Scientist: A glycine in the middle of a helix is what catches my eye on this target: a bare spot where a partner can come in close, with acidic residues to one side and leucines to the other. The protein is the tail fiber assembly protein from Morganella morganii.
Target: MINGTVKKWVTDKAEQKASEIAAAEGQKQLLLAEAEQVIAMLERKIRLNMATDEDKAKLNEWEIYSVKMSDVDTSTAPDITWQVKP
Starting binder: MSAEEILEKMRETARKMRKIVTEQFVLLAQQPSANSMKKLKILQFLQKQIRELKELIDELLEILDNQ

Here is the predicted structure of the unmutated complex.
């Protein structure tokens, strides 16, 4: 009985950890997709000669954010340090 | 049905709910939409609530098991 309870507890914790990693990976992919959309619009403005100096600075900030976000380690979920949006 | 049996059923229900929420995170990431960030916040809230519920159920089961 006691050994069966410990085995259930260990299995449940492993499932919880896997669940948290999957959720974090989903969040990471959504944040990267958002960044890609922002970057694409700013690049379009530059290409069309419609970008302000502020737009060009924002592009740089978002590109840095995107690169750093791609490196976020989700295996440490739920203890993840997410990047701050520009 | 005993209190322990009821709590065990509640624990299993919470585990199933966690699995469903996790699947929703994966599906959301695969098909982003205009409402994806709003849906993400809702899923994060649900994940937190389910985790807290599960912890309370586990604690009650430990209390009963020590009697």
């Amino acid at each position: 009985m006691i050994n069966g309870t410990v085995k259930k507890w260990v299995t449940d914790k492993a499932e919880q950890k896997a669940s948290e990693i999957a959720a974090a990976e989903g969040q990471k992919q959504l944040l990267l997709a958002e960044a890609e959309q922002v970057i694409a619009m700013l690049e379009r403005k530059i290409r069309l000669n419609m970008a302000t100096d502020e737009d060009k600075a924002k592009l740089n900030e978002w590109e840095i954010y995107s690169v750093k976000m791609s490196d976020v380690d989700t295996s440490t979920a739920p203890d993840i340090t997410w990047q701050v949006k520009p | 049905m005993s209190a322990e049996e009821i709590l065990e059923k509640m624990r299993e229900t919470a585990r199933k709910m966690r699995k469903i929420v996790t699947e929703q995170f994966v599906l959301l990431a695969q098909q982003p939409s205009a409402n994806s960030m709003k849906k993400l916040k809702i899923l994060q809230f649900l994940q937190k609530q389910i985790r807290e519920l599960k912890e309370l159920i586990d604690e009650l089961l430990e209390i009963l098991d020590n009697q």
How does the binder sit on it?

Colleague: The glycine is the target's Gly26. The binder is two helices joined by a short loop. On helix 1, Arg15 and Arg18 pair with the target's acidic Glu15 and Asp12, Thr22 meets Ser19, Phe25 covers Ala23, and Ala29 lies on Gly26. Pro32 in the loop and Leu40 on helix 2 cover the target's Leu30, while Lys54, further along helix 2, pairs with Asp12. All of this, structures and outcomes alike, is computed, and an experiment might tell a different story.

Scientist: Then start at the binder's Thr22, on helix 1, which hydrogen-bonds to the target's Ser19 and rests against it. True or false: T22S makes a weaker binder.

Colleague: False; it is predicted to be a stronger one, and the mutant becomes the current lead. Ser22 still rests on Ser19 and now hydrogen-bonds to its backbone. Nearby, Lys19 gains a salt bridge with the target's Glu15, though Arg18 and Lys54 lose theirs with Asp12. Serine keeps the hydroxyl and sheds a methyl, so the smaller side chain probably fits at least as well.

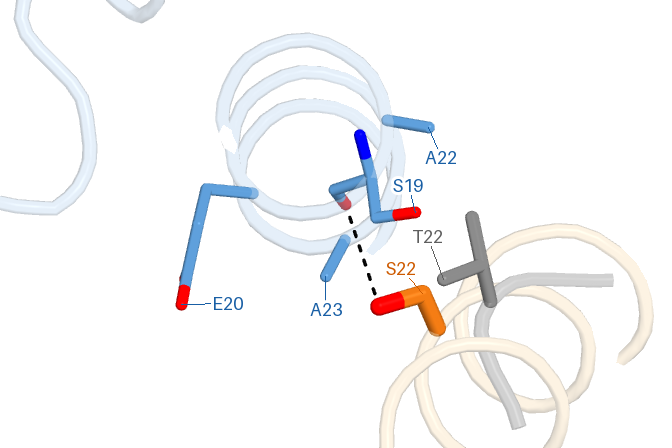
Close-up of T22S, with the old side chain in gray, the new one in orange, and the target's Ser19, Glu20, Ala22 and Ala23 in blue. In every panel, a dashed line is a polar contact in that particular model; some don't hold up in repeat predictions, and the text doesn't count them.

Scientist: Next, the binder's Ile20 on helix 1, which has no steady contact with the target. Does the binder bind better with I20S?

Colleague: No, worse, according to the prediction, so the current lead stays. Ser20 touches nothing on the target either, yet the whole binder settles differently. Arg18 regains Asp12, while Lys19 loses Glu15, Ser22 loses its hydrogen bond and Val26 loses the target's Ala22. The contacts don't say why the balance tips this way.

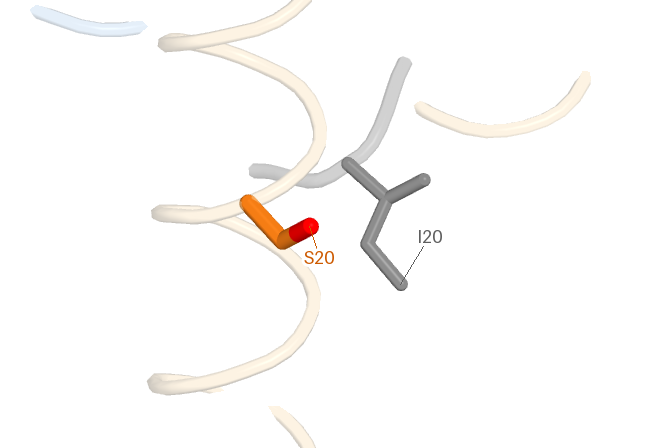
Close-up of I20S, where no target residue is close enough to be drawn.

Scientist: Phe25, on helix 1, lies against the target's Ala23 and Gln27. Give a verdict on F25Y: tighter, looser, or same binding?

Colleague: Looser, and by a large margin in the model; the substitution is dropped. Tyr25 keeps Ala23 but loses Gln27. The ring is still there, so the likely problem is the added hydroxyl, a polar group brought to a spot lined with alanine.

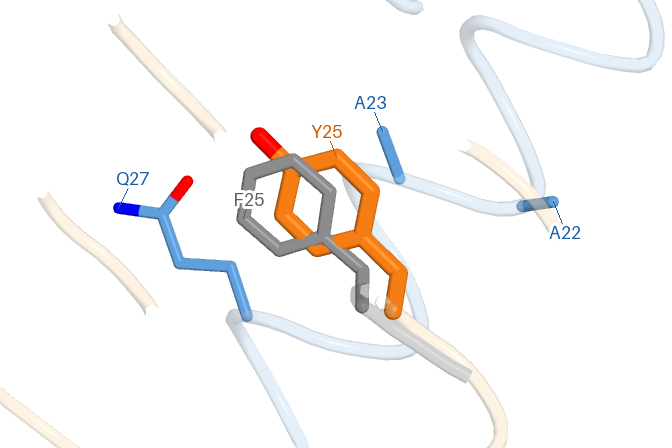
Close-up of F25Y, with the target's Ala22, Ala23 and Gln27.

Scientist: Now the residue over the glycine. The binder's Ala29, near the end of helix 1, rests on the target's Gly26. True or false: A29L makes a weaker binder.

Colleague: True, and much weaker by prediction. The current lead is unchanged. The model can't place this mutant on the target with any confidence, so there are no new contacts to read. Leucine is far bulkier than alanine, and the likely reason is that there is little room above Gly26.

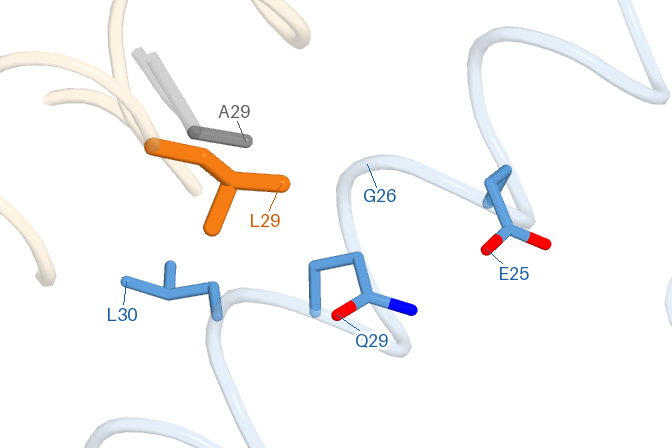
Close-up of A29L, with the target's Glu25, Gly26, Gln29 and Leu30.

Scientist: Val26, one position along from Phe25, touches the target's Ala22. Does V26Y improve binding?

Colleague: No, the predicted binding is worse, and the lead holds. Tyr26 makes no lasting contact with the target, and the binder shifts: Arg18 picks up Asp12, but Arg15 and Lys19 both lose contacts with Glu15. A large aromatic ring seems a poor match for a neighbor as small as Ala22.

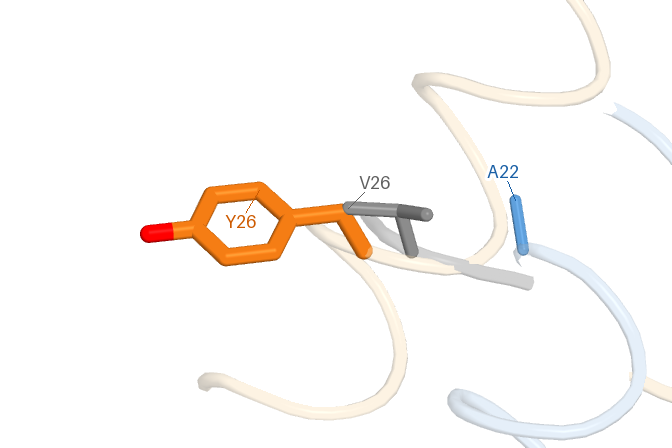
Close-up of V26Y, with the target's Ala22.

Scientist: Back to the binder's Ala29 on the target's Gly26, this time going smaller. A29G: tighter, looser, or the same?

Colleague: Looser, the model says, though not as drastically as with leucine. The substitution isn't kept. Gly29 only grazes Gly26, Gln29 and Leu30. With no side chain, it probably gives up the small hydrophobic contact that alanine's methyl provides, and glycine also makes a helix more flexible.

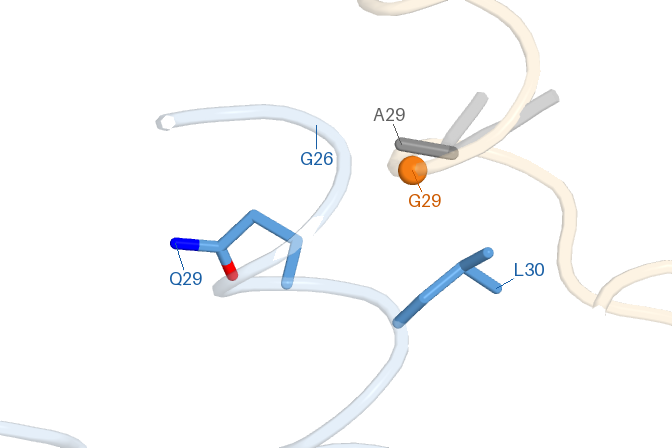
Close-up of A29G, with the target's Gly26, Gln29 and Leu30.

Scientist: Over to helix 2. Leu40 sits against the target's Gln27, Leu30 and Leu31. True or false: L40S weakens the binder.

Colleague: True; a large loss is predicted, and the current lead stands. The model finds no placement it trusts for this mutant. Serine is small and polar, so it likely can't replace the hydrophobic cover that leucine gives the target's two leucines.

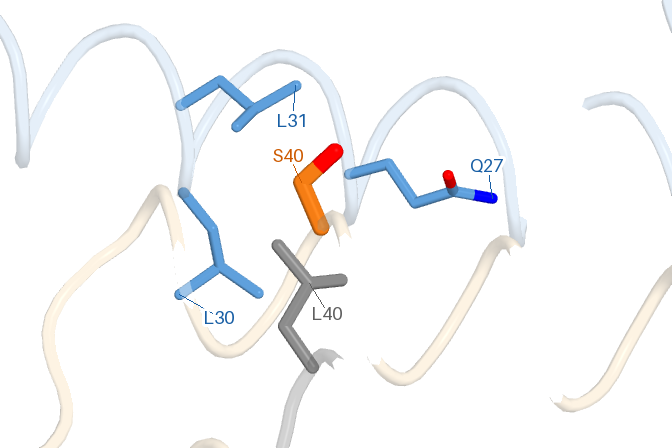
Close-up of L40S, with the variant laid onto the earlier design's pose, beside the target's Gln27, Leu30 and Leu31.

Scientist: Met37, one helical turn before Leu40, touches the target's Leu30 and Glu34. Does the binder do better with M37L?

Colleague: No, far worse in the prediction, so Met37 remains. Again there is no trustworthy pose to inspect. That is a surprise, since leucine is also hydrophobic and similar in size. The contacts don't explain it; at most, the shape of the side chain may matter here.

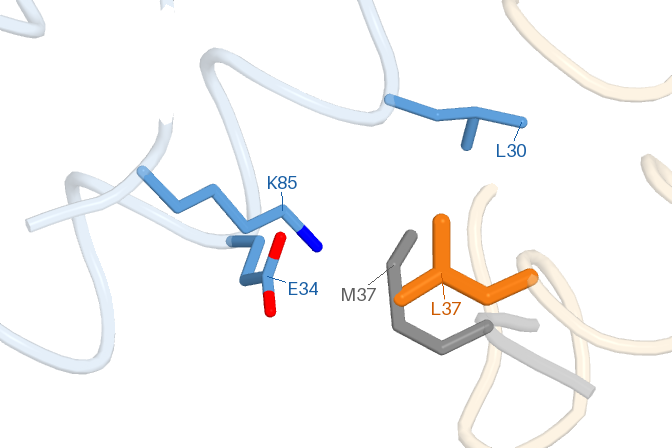
Close-up of M37L, with the target's Leu30, Glu34 and Lys85.

Scientist: Same position, same contacts with Leu30 and Glu34, but a polar residue. What is the verdict on M37N?

Colleague: Looser, by prediction, but a plainer loss than the leucine gave. It isn't carried forward. Asn37 only brushes Leu30 and no longer reaches Glu34, and the binder shifts on the target. A short, polar side chain is probably a weak partner for a leucine.

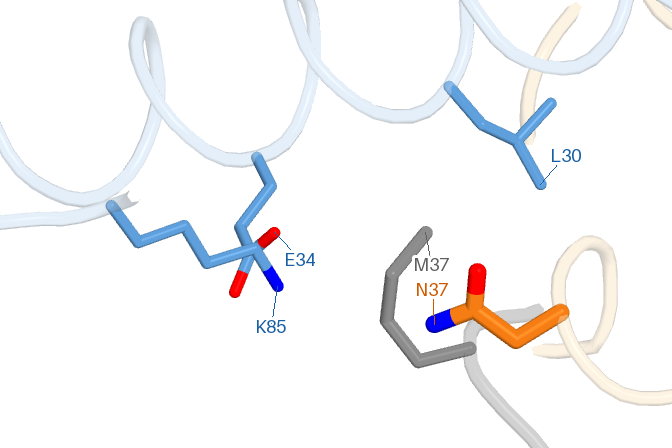
Close-up of M37N, with the target's Leu30, Glu34 and Lys85.

Scientist: Return to the binder's Leu40, over Gln27, Leu30 and Leu31, and keep it hydrophobic. True or false: L40I makes a weaker binder.

Colleague: True, and the computed drop is large. Leu40 stays in the lead. The pose is too uncertain to list contacts. Isoleucine has the same atoms as leucine but branches closer to the backbone, so the fit probably depends on shape as well as hydrophobicity.

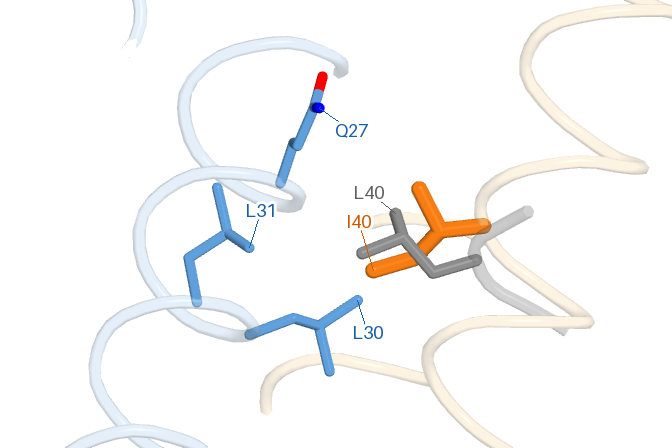
Close-up of L40I, with the target's Gln27, Leu30 and Leu31.

Scientist: The binder's Ala29 once more, resting on Gly26. Would A29W bind better?

Colleague: No; it is predicted to be much worse, and the lead is unchanged. Here there is a pose to look at: Trp29 does lie on Gly26 and Gln29. Elsewhere, though, Arg15 and Lys19 lose contacts with Glu15, and Ser22 loses its hydrogen bond. More contact at this position doesn't pay, presumably because such a large ring disturbs the close approach around it.

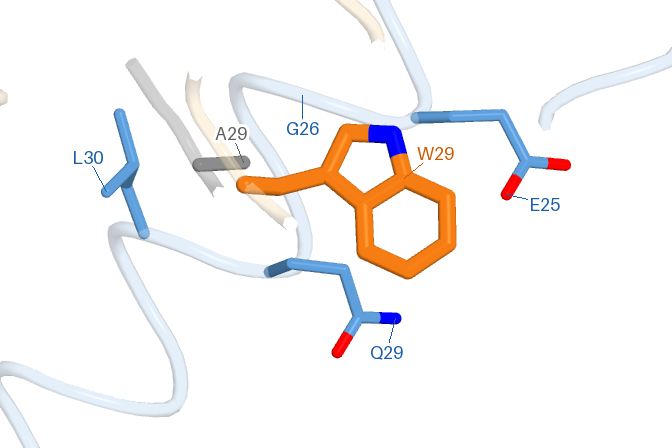
Close-up of A29W, with the target's Glu25, Gly26, Gln29 and Leu30.

Scientist: And Leu40 cut back to a small hydrophobic residue, given its place on Gln27, Leu30 and Leu31? L40A: tighter, looser, or the same?

Colleague: Looser, by a wide margin in the model, so the substitution is set aside. No confident placement comes back. Alanine is hydrophobic but short, and it likely leaves the target's leucines poorly covered.

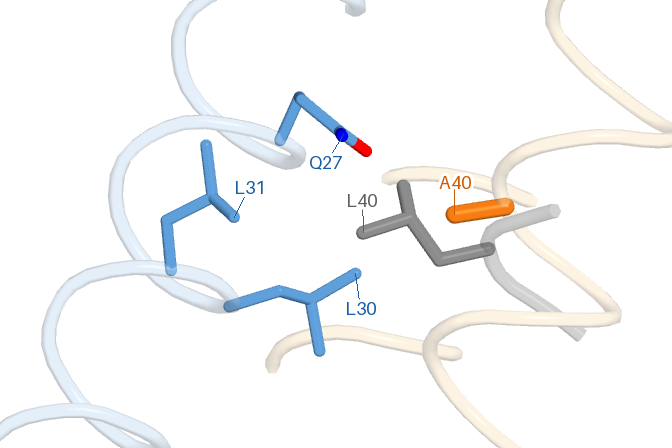
Close-up of L40A, with the target's Gln27, Leu30 and Leu31.

Scientist: The lead's Ser22 hydrogen-bonds to the backbone of the target's Ser19 and rests on that residue. True or false: S22K makes the binder weaker.

Colleague: False; stronger binding is predicted, and this mutant is the new current lead. Lys22 gives up the hydrogen bond but lies across both Ala18 and Ser19. Arg18 also regains Asp12 and bonds to Gln16, while Val26 and Ala29 lose some of their contact. The longer side chain probably covers more of the target, and its positive charge suits an acidic neighborhood, though it forms no salt bridge of its own.

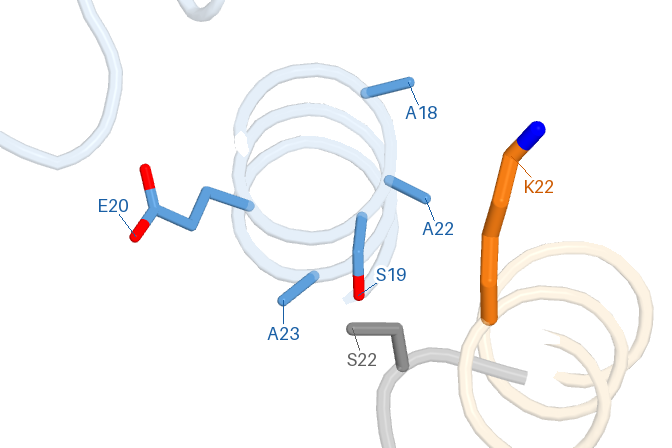
Close-up of S22K, with the target's Ala18, Ser19, Glu20, Ala22 and Ala23.

Scientist: Ser36, near the start of helix 2, rests on the target's Leu30. Does S36L, leucine against leucine, bind better?

Colleague: No, much worse by prediction, and Ser36 stays. The model loses confidence in where the binder sits. On hydrophobicity alone the swap looks sensible, so the likelier trouble is size: leucine may be too big for the space serine occupies.

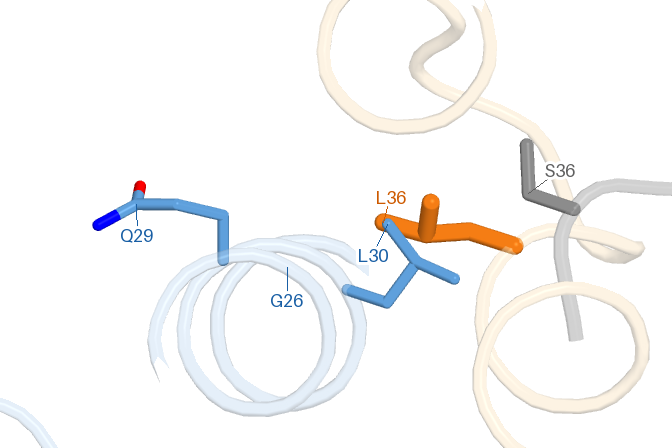
Close-up of S36L, with the variant laid onto the earlier design's pose, beside the target's Gly26, Gln29 and Leu30.

Scientist: Val26 now makes only slight contact with the target's Ala22. What is the verdict on V26K?

Colleague: The same, as far as the model can tell, so the current lead isn't replaced. Lys26 touches Ala22 just as lightly. One change appears elsewhere: the binder's Asp58 comes near the target's Asp12, two like charges. With so little contact before or after, it makes sense that the swap matters little.

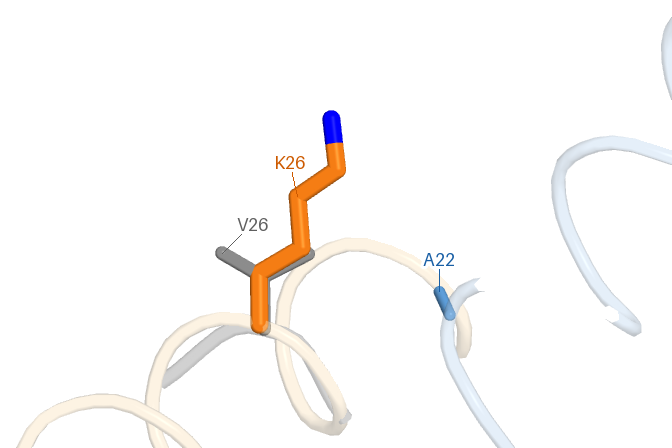
Close-up of V26K, with the target's Ala22.

Scientist: Try I20S again, now that the lead carries Lys22. Ile20 still has no steady contact with the target. True or false: it makes a weaker binder.

Colleague: False this time; the binder is predicted to be stronger, and the mutant becomes the current lead. Ser20 still touches nothing on the target, and the only change listed is Asp58 coming close to Asp12, which shouldn't help. The contacts leave the gain unexplained. What differs from the earlier test is residue 22, so the effect of I20S seems to depend on its surroundings.

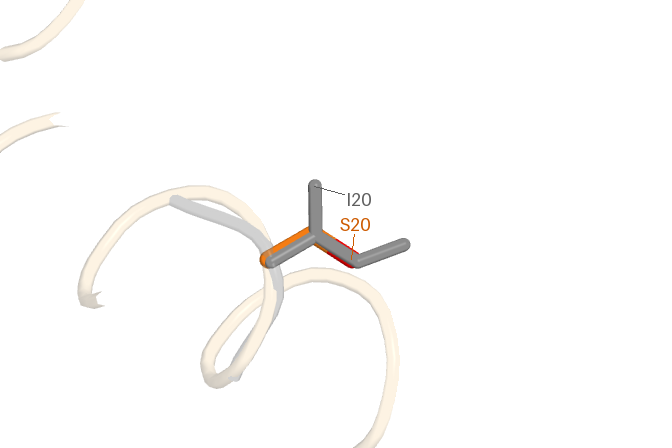
Close-up of I20S in the lead carrying Lys22, where no target residue is close enough to be drawn.

Scientist: Lys54, on helix 2, forms a salt bridge with the target's Asp12. Does the binder hold on better with K54A?

Colleague: No, far worse in the prediction, and Lys54 is retained. Ala54 has no steady contact with the target, and Arg18 loses its hydrogen bond to Gln16. Glu8 and Arg11 of the binder do find the target's Lys8, but that doesn't make up for it. Removing a positive charge that faces Asp12 is the likely cause.

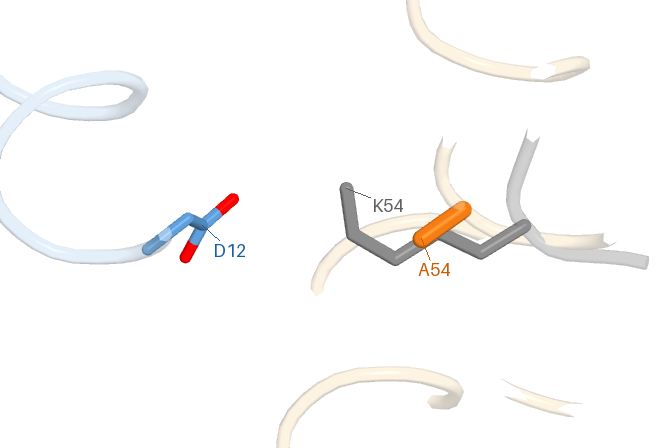
Close-up of K54A, with the target's Asp12.

Scientist: Asp65, close to the end of helix 2, has no steady contact with the target. D65E: tighter, looser, or the same?

Colleague: About the same, by prediction, so the lead stays as it is. Glu65 doesn't touch the target either, although the binder's Leu28 now reaches Gly26. The charge is kept and the position lies away from the interface, which fits a neutral result.

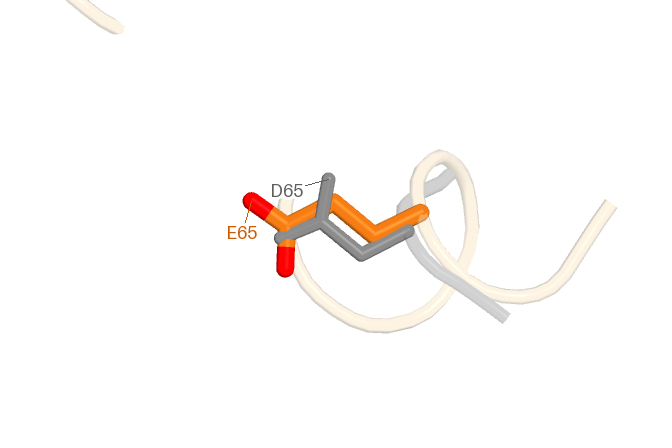
Close-up of D65E, where no target residue is close enough to be drawn.

Scientist: So which design comes out on top?

Colleague: The one with I20S/T22K relative to the start, reached by way of Ser22. It is predicted to bind far better than the starting design, with a confident interface.
Final binder: MSAEEILEKMRETARKMRKSVKEQFVLLAQQPSANSMKKLKILQFLQKQIRELKELIDELLEILDNQ

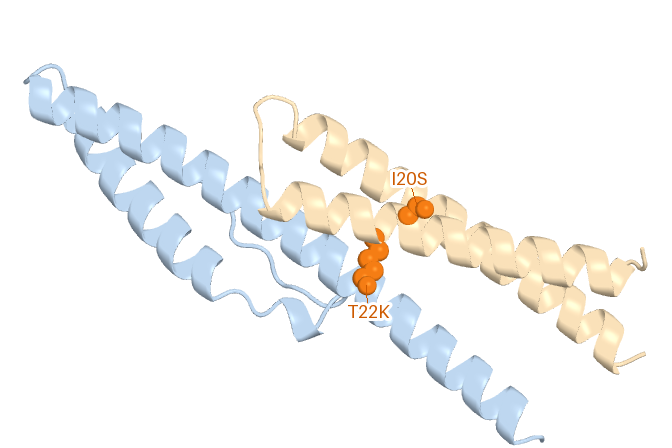
The whole final complex, with the target in pale blue, the binder in pale orange, and the side chains that differ from the start as orange spheres.

Scientist: What does this target want from a binder, then?

Colleague: The predictions favor three things. The first is a well-shaped hydrophobic patch on the target's Leu30. Leu40 is the clearest case: serine, alanine and isoleucine all cost a great deal there. Met37 also resists change, though why leucine fails is unclear. Ser36 is best left small, on the evidence of one substitution.

The second is a close fit along helix 1. Over Gly26, alanine beats glycine, leucine and tryptophan, so a small side chain is favored, but not an absent one. Position 25 wants a plain aromatic ring, phenylalanine over tyrosine.

The third is positive charge facing the target's acidic residues. Lys54 matters by test. Arg15 and Arg18 pair with Glu15 and Asp12 in the final model, as Arg51 does with Glu20, but none of those arginines was varied, so their value is inferred. At position 22, serine improves on threonine and lysine improves on serine, so a long, positively charged side chain looks best there.

Scientist: And what should I avoid?

Colleague: Bulk over Gly26, polar or reshaped residues at Leu40, and loss of the charge at Lys54. Position 26 accepts valine or lysine but not tyrosine, and position 65 seems indifferent. Position 20 is a caution: the same serine hurts beside Ser22 and helps beside Lys22, so a substitution that fails in one lead can merit another look in the next.